User: A lysine sits just ahead of two glycines in a loop of my target, a DUF433 domain-containing protein from Clostridia. How does my antibody Fv meet that site?

Target: MQEISPGIVVDPEIKGGKPVIKGTRVPVDLLLGKLAGGATYEEVMEEYELTRDQIYAALRFAATVSTPITCNTTGRDLE

Starting Fv: VH: QVQLQESGPGLVKPSETLSLTCTVSGGSINNPLDLWTWIRQSPGKGLEWIGHIFYTGSAYYNPSLKSRLTISIDTSKTQFSLKLSSVTAADTAIYYCVRDDRYFQTDIWGQGTMVTVSS VL: DIQMTQSPSSLSASVGDRVTITCQASQDTDGDLNWYQQKPGKAPKLLIYDASNLQTGVPSRFSGSGSGTDFTFTISSLQPEDIATYFCQHYYNSTAAFGGGTKVEIK

In silico complex, binder last:
Amino acid sequence: MQEISPGIVVDPEIKGGKPVIKGTRVPVDLLLGKLAGGATYEEVMEEYELTRDQIYAALRFAATVSTPITCNTTGRDLE
Amino acid sequence: QVQLQESGPGLVKPSETLSLTCTVSGGSINNPLDLWTWIRQSPGKGLEWIGHIFYTGSAYYNPSLKSRLTISIDTSKTQFSLKLSSVTAADTAIYYCVRDDRYFQTDIWGQGTMVTVSS
Amino acid sequence: DIQMTQSPSSLSASVGDRVTITCQASQDTDGDLNWYQQKPGKAPKLLIYDASNLQTGVPSRFSGSGSGTDFTFTISSLQPEDIATYFCQHYYNSTAAFGGGTKVEIK
């Protein structure tokens, strides 16, 4: 398991290594897809049993990987 | 841009070991978001996931192949490889190496290499 | 280990028809099911991730639904460019598997 952003981990044994919220199996991409589809924070928090801080961790991760930055190792450039 | 190219013998005799190498160019292979993956496709079957490896060396295998299969990675050469022992005609397929992007989902596939198992 | 049963193995439909393909997992996949399109001579492309989410740039005529063990992929109005083989795939824990595929043709 590697924490690639605060509160966001990659674990080879969880969902084929998708980035998930630490301590859960909730993928960041799923969470952001639900919000982009019009789900409220409250709906997502209840459905996936998340705190607001966990949602913020996912949003910060998404913002971080959308800029030309390097993670703890070599990060991925945006397309 | 990142490109993947499979290399290895196209013909392998029954009971021997199939050995393939995927060379990654135009990028690195030490990103935690990437899965370095082997997939095969035979004429009588659809796609079959063989296994994958993280840049850390952690490898995971299709249970049906696990007893015969080794996947390894050499980050200094930007390569990863497949060894499948004790092959039979059932292992005849096109073998693909794939970078499976676990977040952006911008998968990159090699051209594929045909491997035939025949006397 | 999760086994995937995909049906039908092939179908023919007319332009404008609704096309439905199903995948059944042998156990709950925790919603980690994807749909891929493979056009002749090309590598597969991801269309739908996590059962129901469209990948960027995928036309809205494609959709996915389902949860638990039963998943459905739909093309609401088949177009000529949709001739392809479609595969479901799951990731669960540390492994993955593909469904058997569905070849879609225009009659």

Reply: That lysine, target Lys15, faces the light chain, as do target Lys18 and Arg25. The heavy chain reaches the same loop and a neighbouring hydrophobic patch. Numbering runs sequentially along each chain, not by an antibody scheme. Every structure and outcome here is a computed prediction, not a laboratory measurement.

User: Is the mutant with leucine in place of heavy-chain Tyr55 and tryptophan in place of heavy-chain Tyr60 predicted to bind more strongly?

Reply: No, it is predicted to bind far more weakly. In CDR-H2, leucine loses the tyrosine's hydrogen bond to target Gln2, while tryptophan still rests against target Pro12 and Glu13. Heavy-chain contacts with target Arg76 also disappear. Neither mutation can be blamed alone.

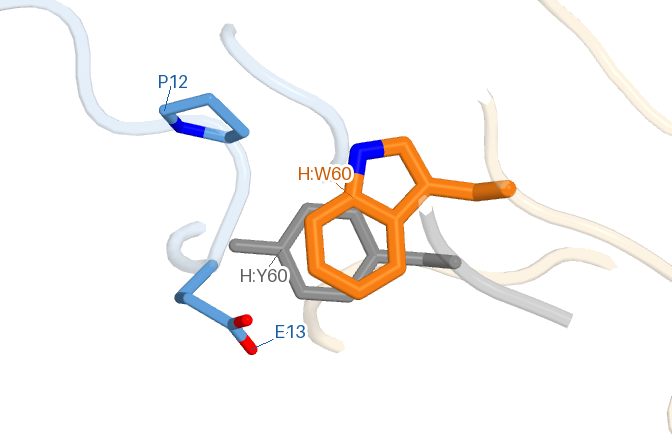
Tryptophan in place of heavy-chain Tyr60 beside target Pro12 and Glu13, with the old side chain gray, the new one orange and target residues blue. The close-ups each come from a single predicted structure, whose polar contacts are dashed; the text counts only contacts that most of the models share.

User: Does serine in place of heavy-chain Arg102 weaken the interaction?

Reply: Yes, it greatly weakens the predicted interaction. This CDR-H3 arginine hydrogen-bonds to the backbone of target Lys15 and Gly16 and lies against Gly17 and Lys18. Serine is probably too short to do that, and the mutant cannot be placed reliably on the target.

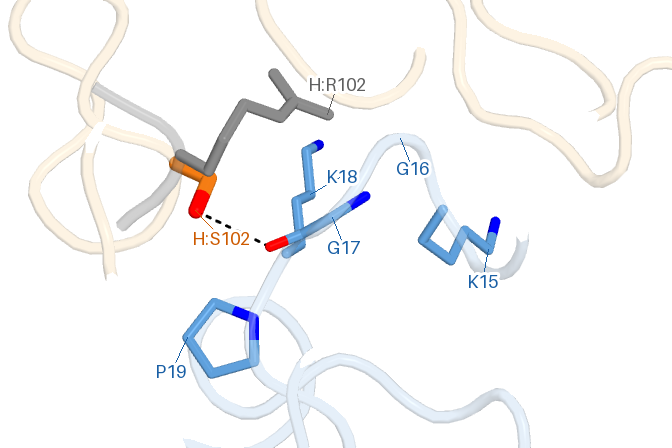
Serine in place of heavy-chain Arg102, with target Lys15 through Pro19.

User: How does valine in place of heavy-chain Asn31 alter recognition of the target?

Reply: Predicted recognition worsens sharply. The CDR-H1 asparagine only grazes target Thr74, Gly75 and Arg76, yet the mutant has no dependable binding position. Such faint contacts do not explain the loss.

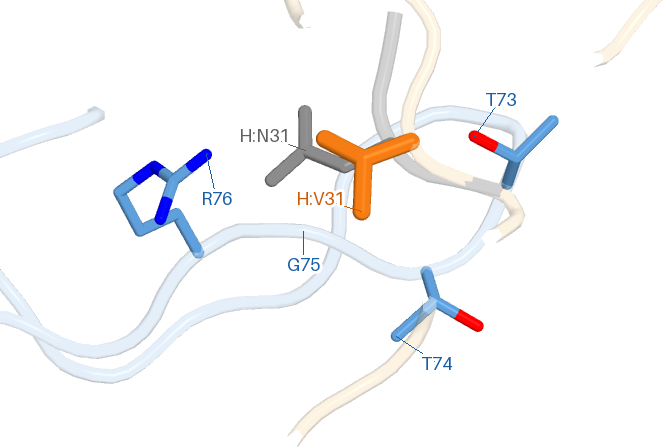
Valine in place of heavy-chain Asn31, overlaid on the parent's pose near target Thr73 through Arg76.

User: Is glutamine in place of light-chain Asp32 predicted to strengthen binding?

Reply: No, binding is predicted to be weaker. The CDR-L1 aspartate forms a salt bridge with target Lys18, whereas neutral glutamine simply leans on target Lys15. Two hydrogen bonds from other binder residues to that loop's backbone also go, so the charge may help seat the loop.

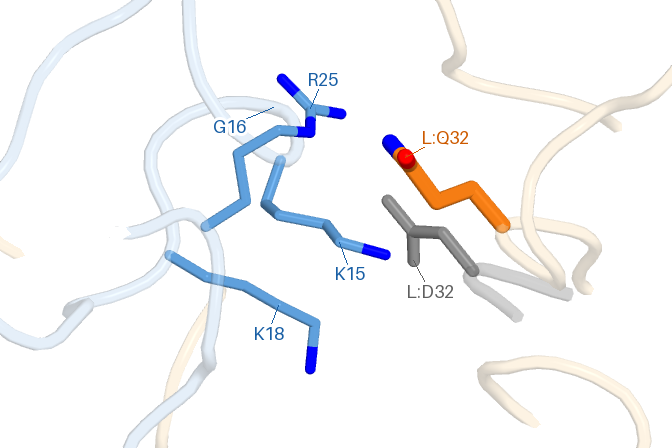
Glutamine in place of light-chain Asp32, with target Lys15 and Lys18.

User: Does tryptophan in place of light-chain Asp50 weaken the interaction?

Reply: Yes, the modelled interaction weakens. The CDR-L2 aspartate pairs with target Lys18, though it sits near the like-charged target Asp29. Tryptophan touches both, plus target Pro27 and Leu30, and hydrogen-bonds to Asp29. However, Lys18 loses its salt bridges to light-chain positions 50 and 32, which apparently outweighs the added packing.

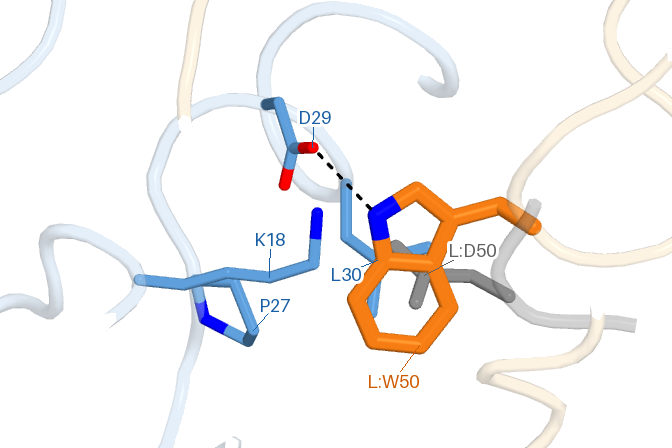
Tryptophan in place of light-chain Asp50, with target Lys18, Pro27, Asp29 and Leu30.

User: How does recognition change with phenylalanine in place of both heavy-chain Arg102 and light-chain Tyr49?

Reply: It becomes much worse in the prediction, with no trustworthy arrangement of the complex. The framework tyrosine has no steady target contact to lose, while phenylalanine cannot supply the arginine's hydrogen bonds. That suggests the heavy-chain mutation is responsible, although this pair does not isolate it.

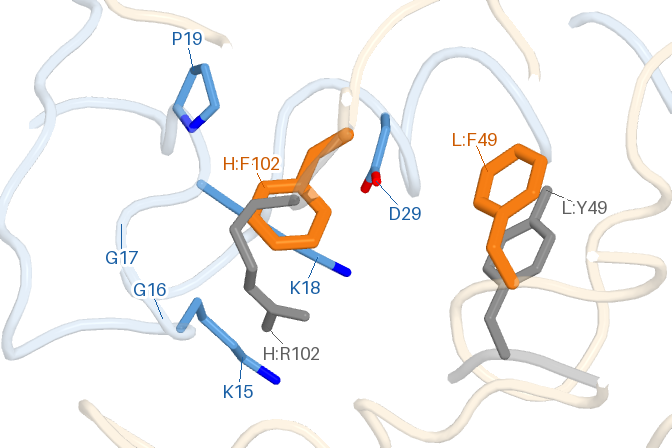
Phenylalanine in place of heavy-chain Arg102 and light-chain Tyr49, with target Lys15 through Pro19 and Asp29.

User: Is the mutant with valine in place of heavy-chain Tyr103 and glutamate in place of light-chain Asp32 predicted to bind more strongly?

Reply: No, far weaker binding is expected. The CDR-H3 tyrosine spans target Pro19, Val28, Asp29, Phe61 and Val65, while valine reaches only Pro19 and Phe61. Glutamate loses the salt bridge to target Lys18 and just brushes Lys15. The binder also shifts, giving up contacts with target Gln2, Ile4 and Arg76. Either mutation could contribute.

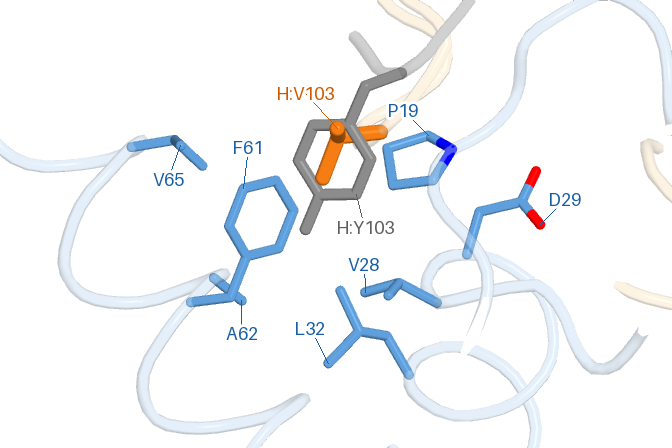
Valine in place of heavy-chain Tyr103, with target Pro19, Val28, Phe61 and Val65.

User: Does valine in place of light-chain Asp30 weaken the interaction?

Reply: Yes, the computed interaction is much weaker. Valine keeps this CDR-L1 position's backbone hydrogen bond to target Lys15 but loses the salt bridges to target Lys15 and Arg25. The negative charge therefore seems to be what matters.

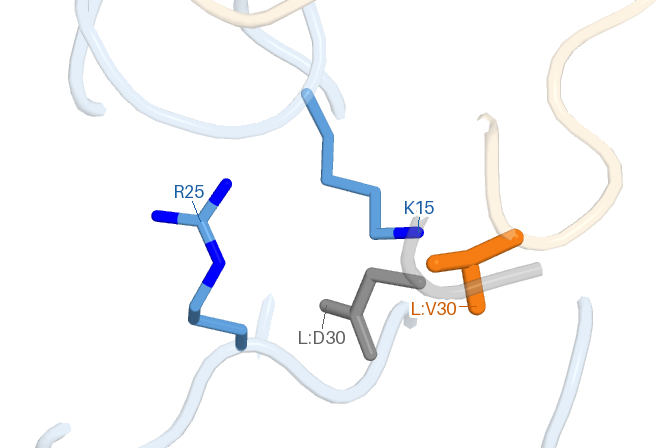
Valine in place of light-chain Asp30, with target Lys15 and Arg25.

User: How does aspartate in place of light-chain Asn93 alter recognition?

Reply: Predicted recognition improves, and this mutant becomes the parent sequence. The CDR-L3 residue keeps its backbone hydrogen bond with target Gly16, while its hydrogen bond to target Arg25 becomes a salt bridge. It also gains contact with target Glu13 and a hydrogen bond to the backbone of target Lys15. Aspartate probably suits the spot because it adds a complementary charge with almost no change of shape.

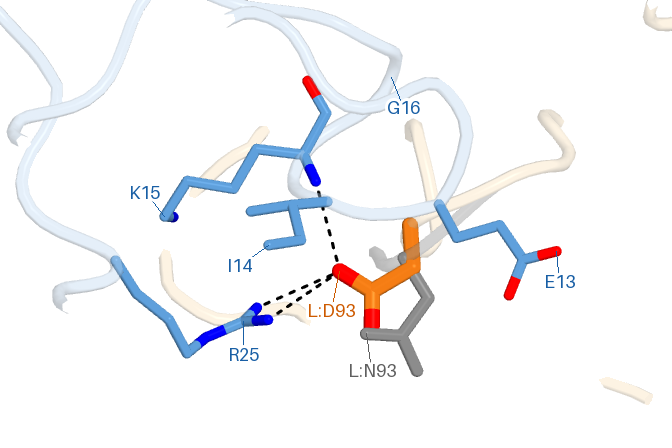
Aspartate in place of light-chain Asn93, with target Glu13 through Gly16 and Arg25.

User: Is glutamine in place of heavy-chain Arg102 predicted to strengthen binding?

Reply: No, predicted binding is weaker than for the new parent sequence. Glutamine still lies against target Gly17 and Lys18 and removes a positive charge near that lysine. But the hydrogen bonds to the backbone of target Lys15 and Gly16 vanish, and they seem to count for more than the relieved repulsion.

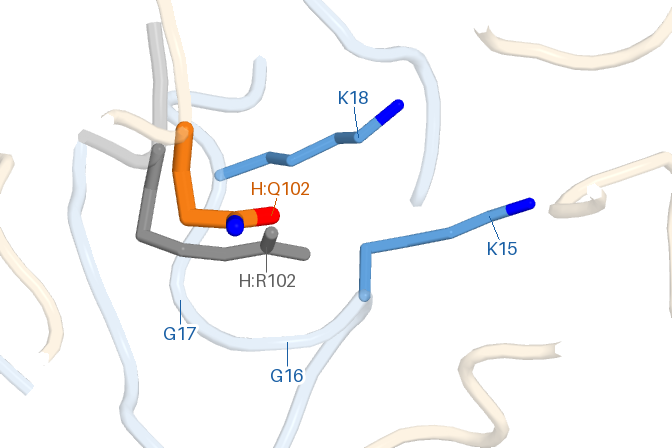
Glutamine in place of heavy-chain Arg102, with target Lys15 through Lys18.

User: Do methionine in place of heavy-chain Tyr103 and glutamine in place of light-chain Tyr49 weaken the interaction?

Reply: Yes, they are predicted to weaken it greatly. Of the heavy-chain tyrosine's partners, methionine retains only target Val28 and Phe61. The framework mutation trades a glancing contact with target Asp29 for one with target Lys18. That lysine gains a hydrogen bond to light-chain Tyr91 but loses its salt bridge to light-chain Asp32. Reduced hydrophobic coverage is a plausible cause, though the mutations are not separated.

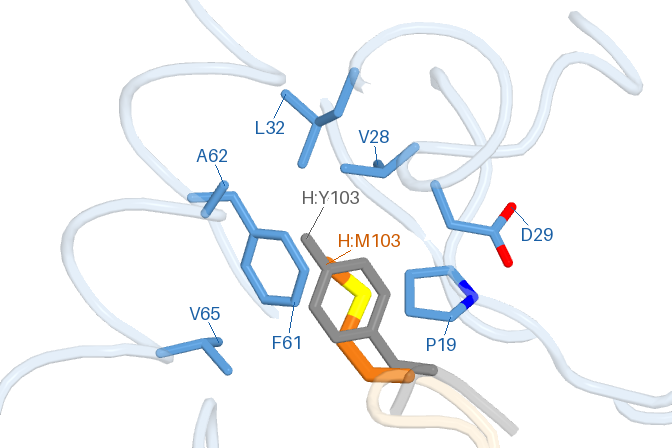
Methionine in place of heavy-chain Tyr103, with target Pro19, Val28, Phe61 and Val65.

User: How does glutamate in place of light-chain Asp32, on its own, alter recognition?

Reply: Modelled recognition is far worse. In this parent sequence the aspartate bridges both target Lys15 and Lys18, while glutamate pairs only with Lys15. Heavy-chain Arg102 also loses its hydrogen bond to that residue's backbone. Since the charge is unchanged, the extra length is the likely problem.

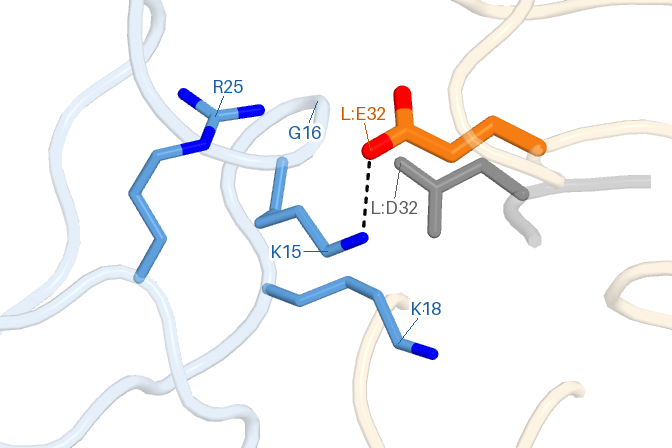
Glutamate in place of light-chain Asp32, with target Lys15 and Lys18.

User: Is the mutant with tyrosine in place of light-chain Asp30 predicted to bind more strongly?

Reply: No, it is expected to bind much more weakly. Tyrosine scarcely reaches target Lys15, losing the backbone hydrogen bond as well as the salt bridges to target Lys15 and Arg25. As with valine, a neutral side chain seems a poor match for these positive charges.

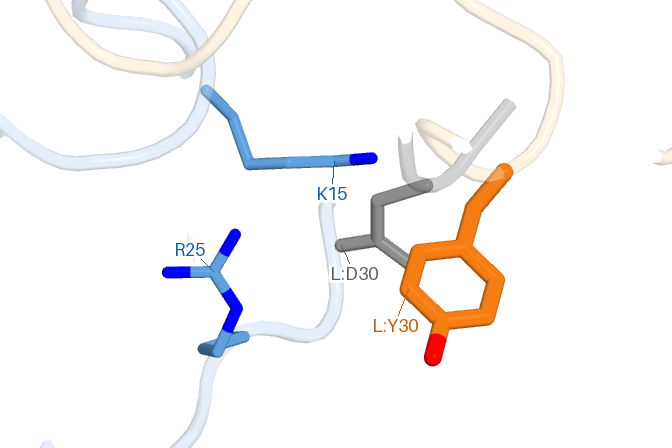
Tyrosine in place of light-chain Asp30, with target Lys15 and Arg25.

User: Does leucine in place of light-chain Asp93 weaken the interaction?

Reply: Yes, the predicted weakening is large. The salt bridge to target Arg25 and the hydrogen bonds to the loop backbone give way to faint contacts with target Pro12, Glu13 and Gly16. Heavy-chain Tyr60 also lets go of target Glu13, and light-chain Asp32 loses its bridge to target Lys15, suggesting that position 93 supports a wider polar network.

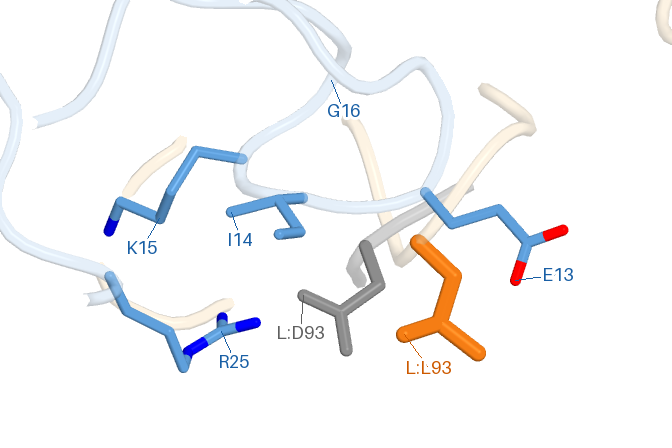
Leucine in place of light-chain Asp93, with target Glu13 through Gly16 and Arg25.

User: How do glycine in place of heavy-chain Phe104 and tyrosine in place of light-chain Asp32 alter recognition?

Reply: Computed recognition worsens greatly, and the binder's placement becomes uncertain. Glycine removes the CDR-H3 ring that rests on target Val65, while tyrosine removes the charge that pairs with target Lys15 and Lys18. Their shares of the loss cannot be told apart.

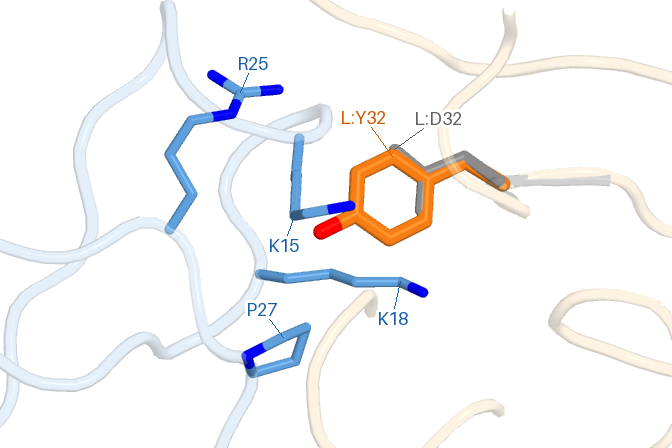
Tyrosine in place of light-chain Asp32, overlaid on the parent's pose near target Lys15, Lys18, Arg25 and Pro27.

User: Is isoleucine in place of light-chain Asp32 predicted to strengthen binding?

Reply: No, predicted binding is far weaker. Isoleucine touches target Lys15 and Lys18 but cannot form the aspartate's salt bridges, and heavy-chain Arg102 again loses its hydrogen bond to target Lys15. Together with glutamine and glutamate, this points to a need for both negative charge and short reach.

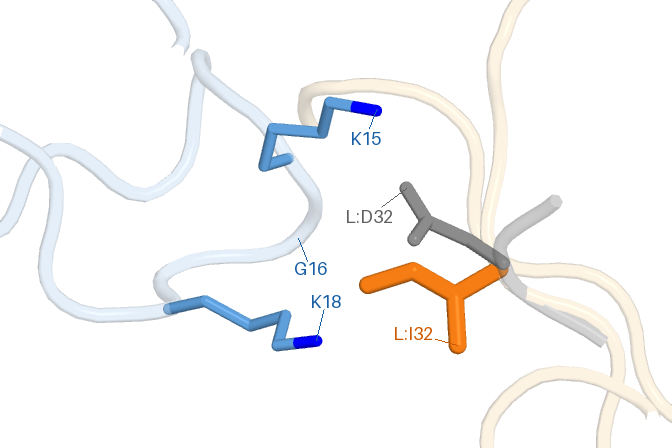
Isoleucine in place of light-chain Asp32 near target Lys15, Gly16 and Lys18, with the parent overlaid on the mutant's pose.

User: Does leucine in place of light-chain Tyr91 weaken the interaction?

Reply: No, the predicted interaction tightens, and the mutation joins the parent sequence. The CDR-L3 tyrosine only skims target Gly16, whereas leucine settles against it. Heavy-chain Ser58 also gains contact with target Pro12. The smaller side chain may let the loop sit more snugly.

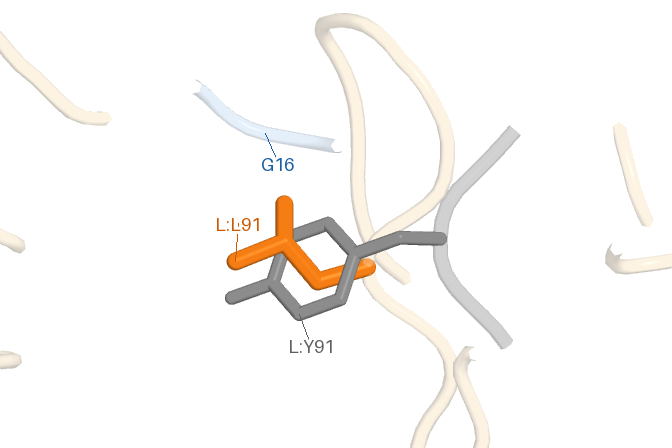
Leucine in place of light-chain Tyr91, with target Gly16.

User: How do threonine in place of heavy-chain Ser58 and asparagine in place of heavy-chain Gln105 alter recognition?

Reply: Predicted recognition improves, and both mutations are kept. In CDR-H2, threonine touches target Pro12 as serine does, and in CDR-H3, asparagine preserves the hydrogen bond to target Asp29. These unchanged contacts do not explain the gain, and neither mutation can take the credit alone.

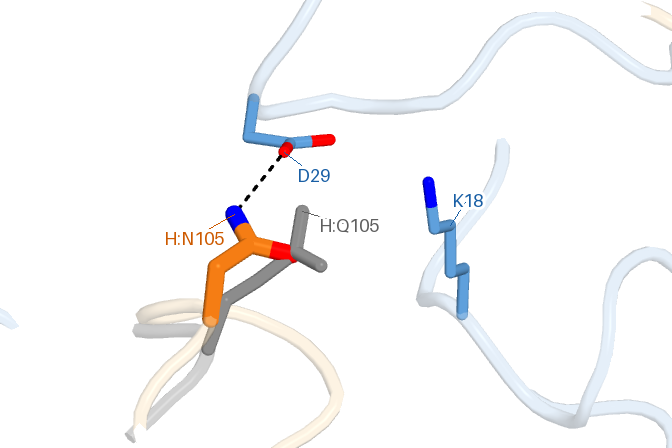
Asparagine in place of heavy-chain Gln105, with target Lys18 and Asp29.

User: Which design comes out best overall?

Reply: The one carrying light-chain Leu91 and Asp93 with heavy-chain Thr58 and Asn105. It is predicted to be far better than the starting Fv, and its interface is modelled with confidence.

Final Fv: VH: QVQLQESGPGLVKPSETLSLTCTVSGGSINNPLDLWTWIRQSPGKGLEWIGHIFYTGTAYYNPSLKSRLTISIDTSKTQFSLKLSSVTAADTAIYYCVRDDRYFNTDIWGQGTMVTVSS VL: DIQMTQSPSSLSASVGDRVTITCQASQDTDGDLNWYQQKPGKAPKLLIYDASNLQTGVPSRFSGSGSGTDFTFTISSLQPEDIATYFCQHLYDSTAAFGGGTKVEIK

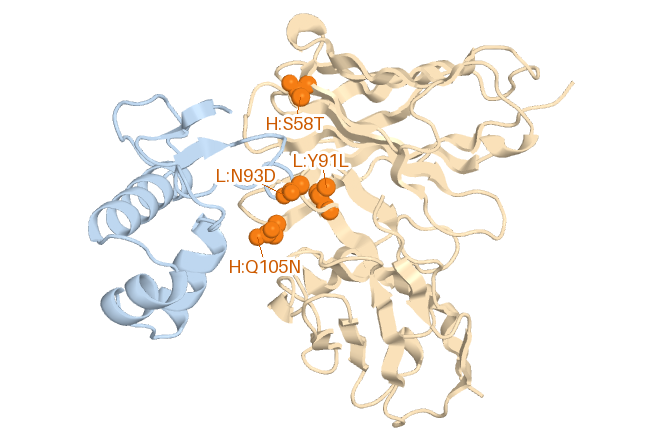
The whole final complex, with the target pale blue, the binder pale orange and side chains that differ from the start as orange spheres.

User: What does this target want from a binder?

Reply: The predictions favor aspartates at light-chain positions 30, 32, 50 and 93, around target Lys15, Lys18 and Arg25. They favor heavy-chain Arg102 for hydrogen bonds to the loop backbone, and leucine over tyrosine at light-chain position 91, against target Gly16.

With less certainty, because the evidence comes from paired mutations, they favor aromatic heavy-chain Tyr103 and Phe104 on the hydrophobic patch around target Val65. The same holds for heavy-chain Tyr55 at target Gln2, heavy-chain Thr58 and Tyr60 at target Pro12, and heavy-chain Asn105 at target Asp29.

They argue against neutralizing those aspartates, even for more packing, lengthening light-chain Asp32, or replacing heavy-chain Arg102. They also disfavor valine in place of heavy-chain Asn31, so a residue with little target contact should not be assumed free to change.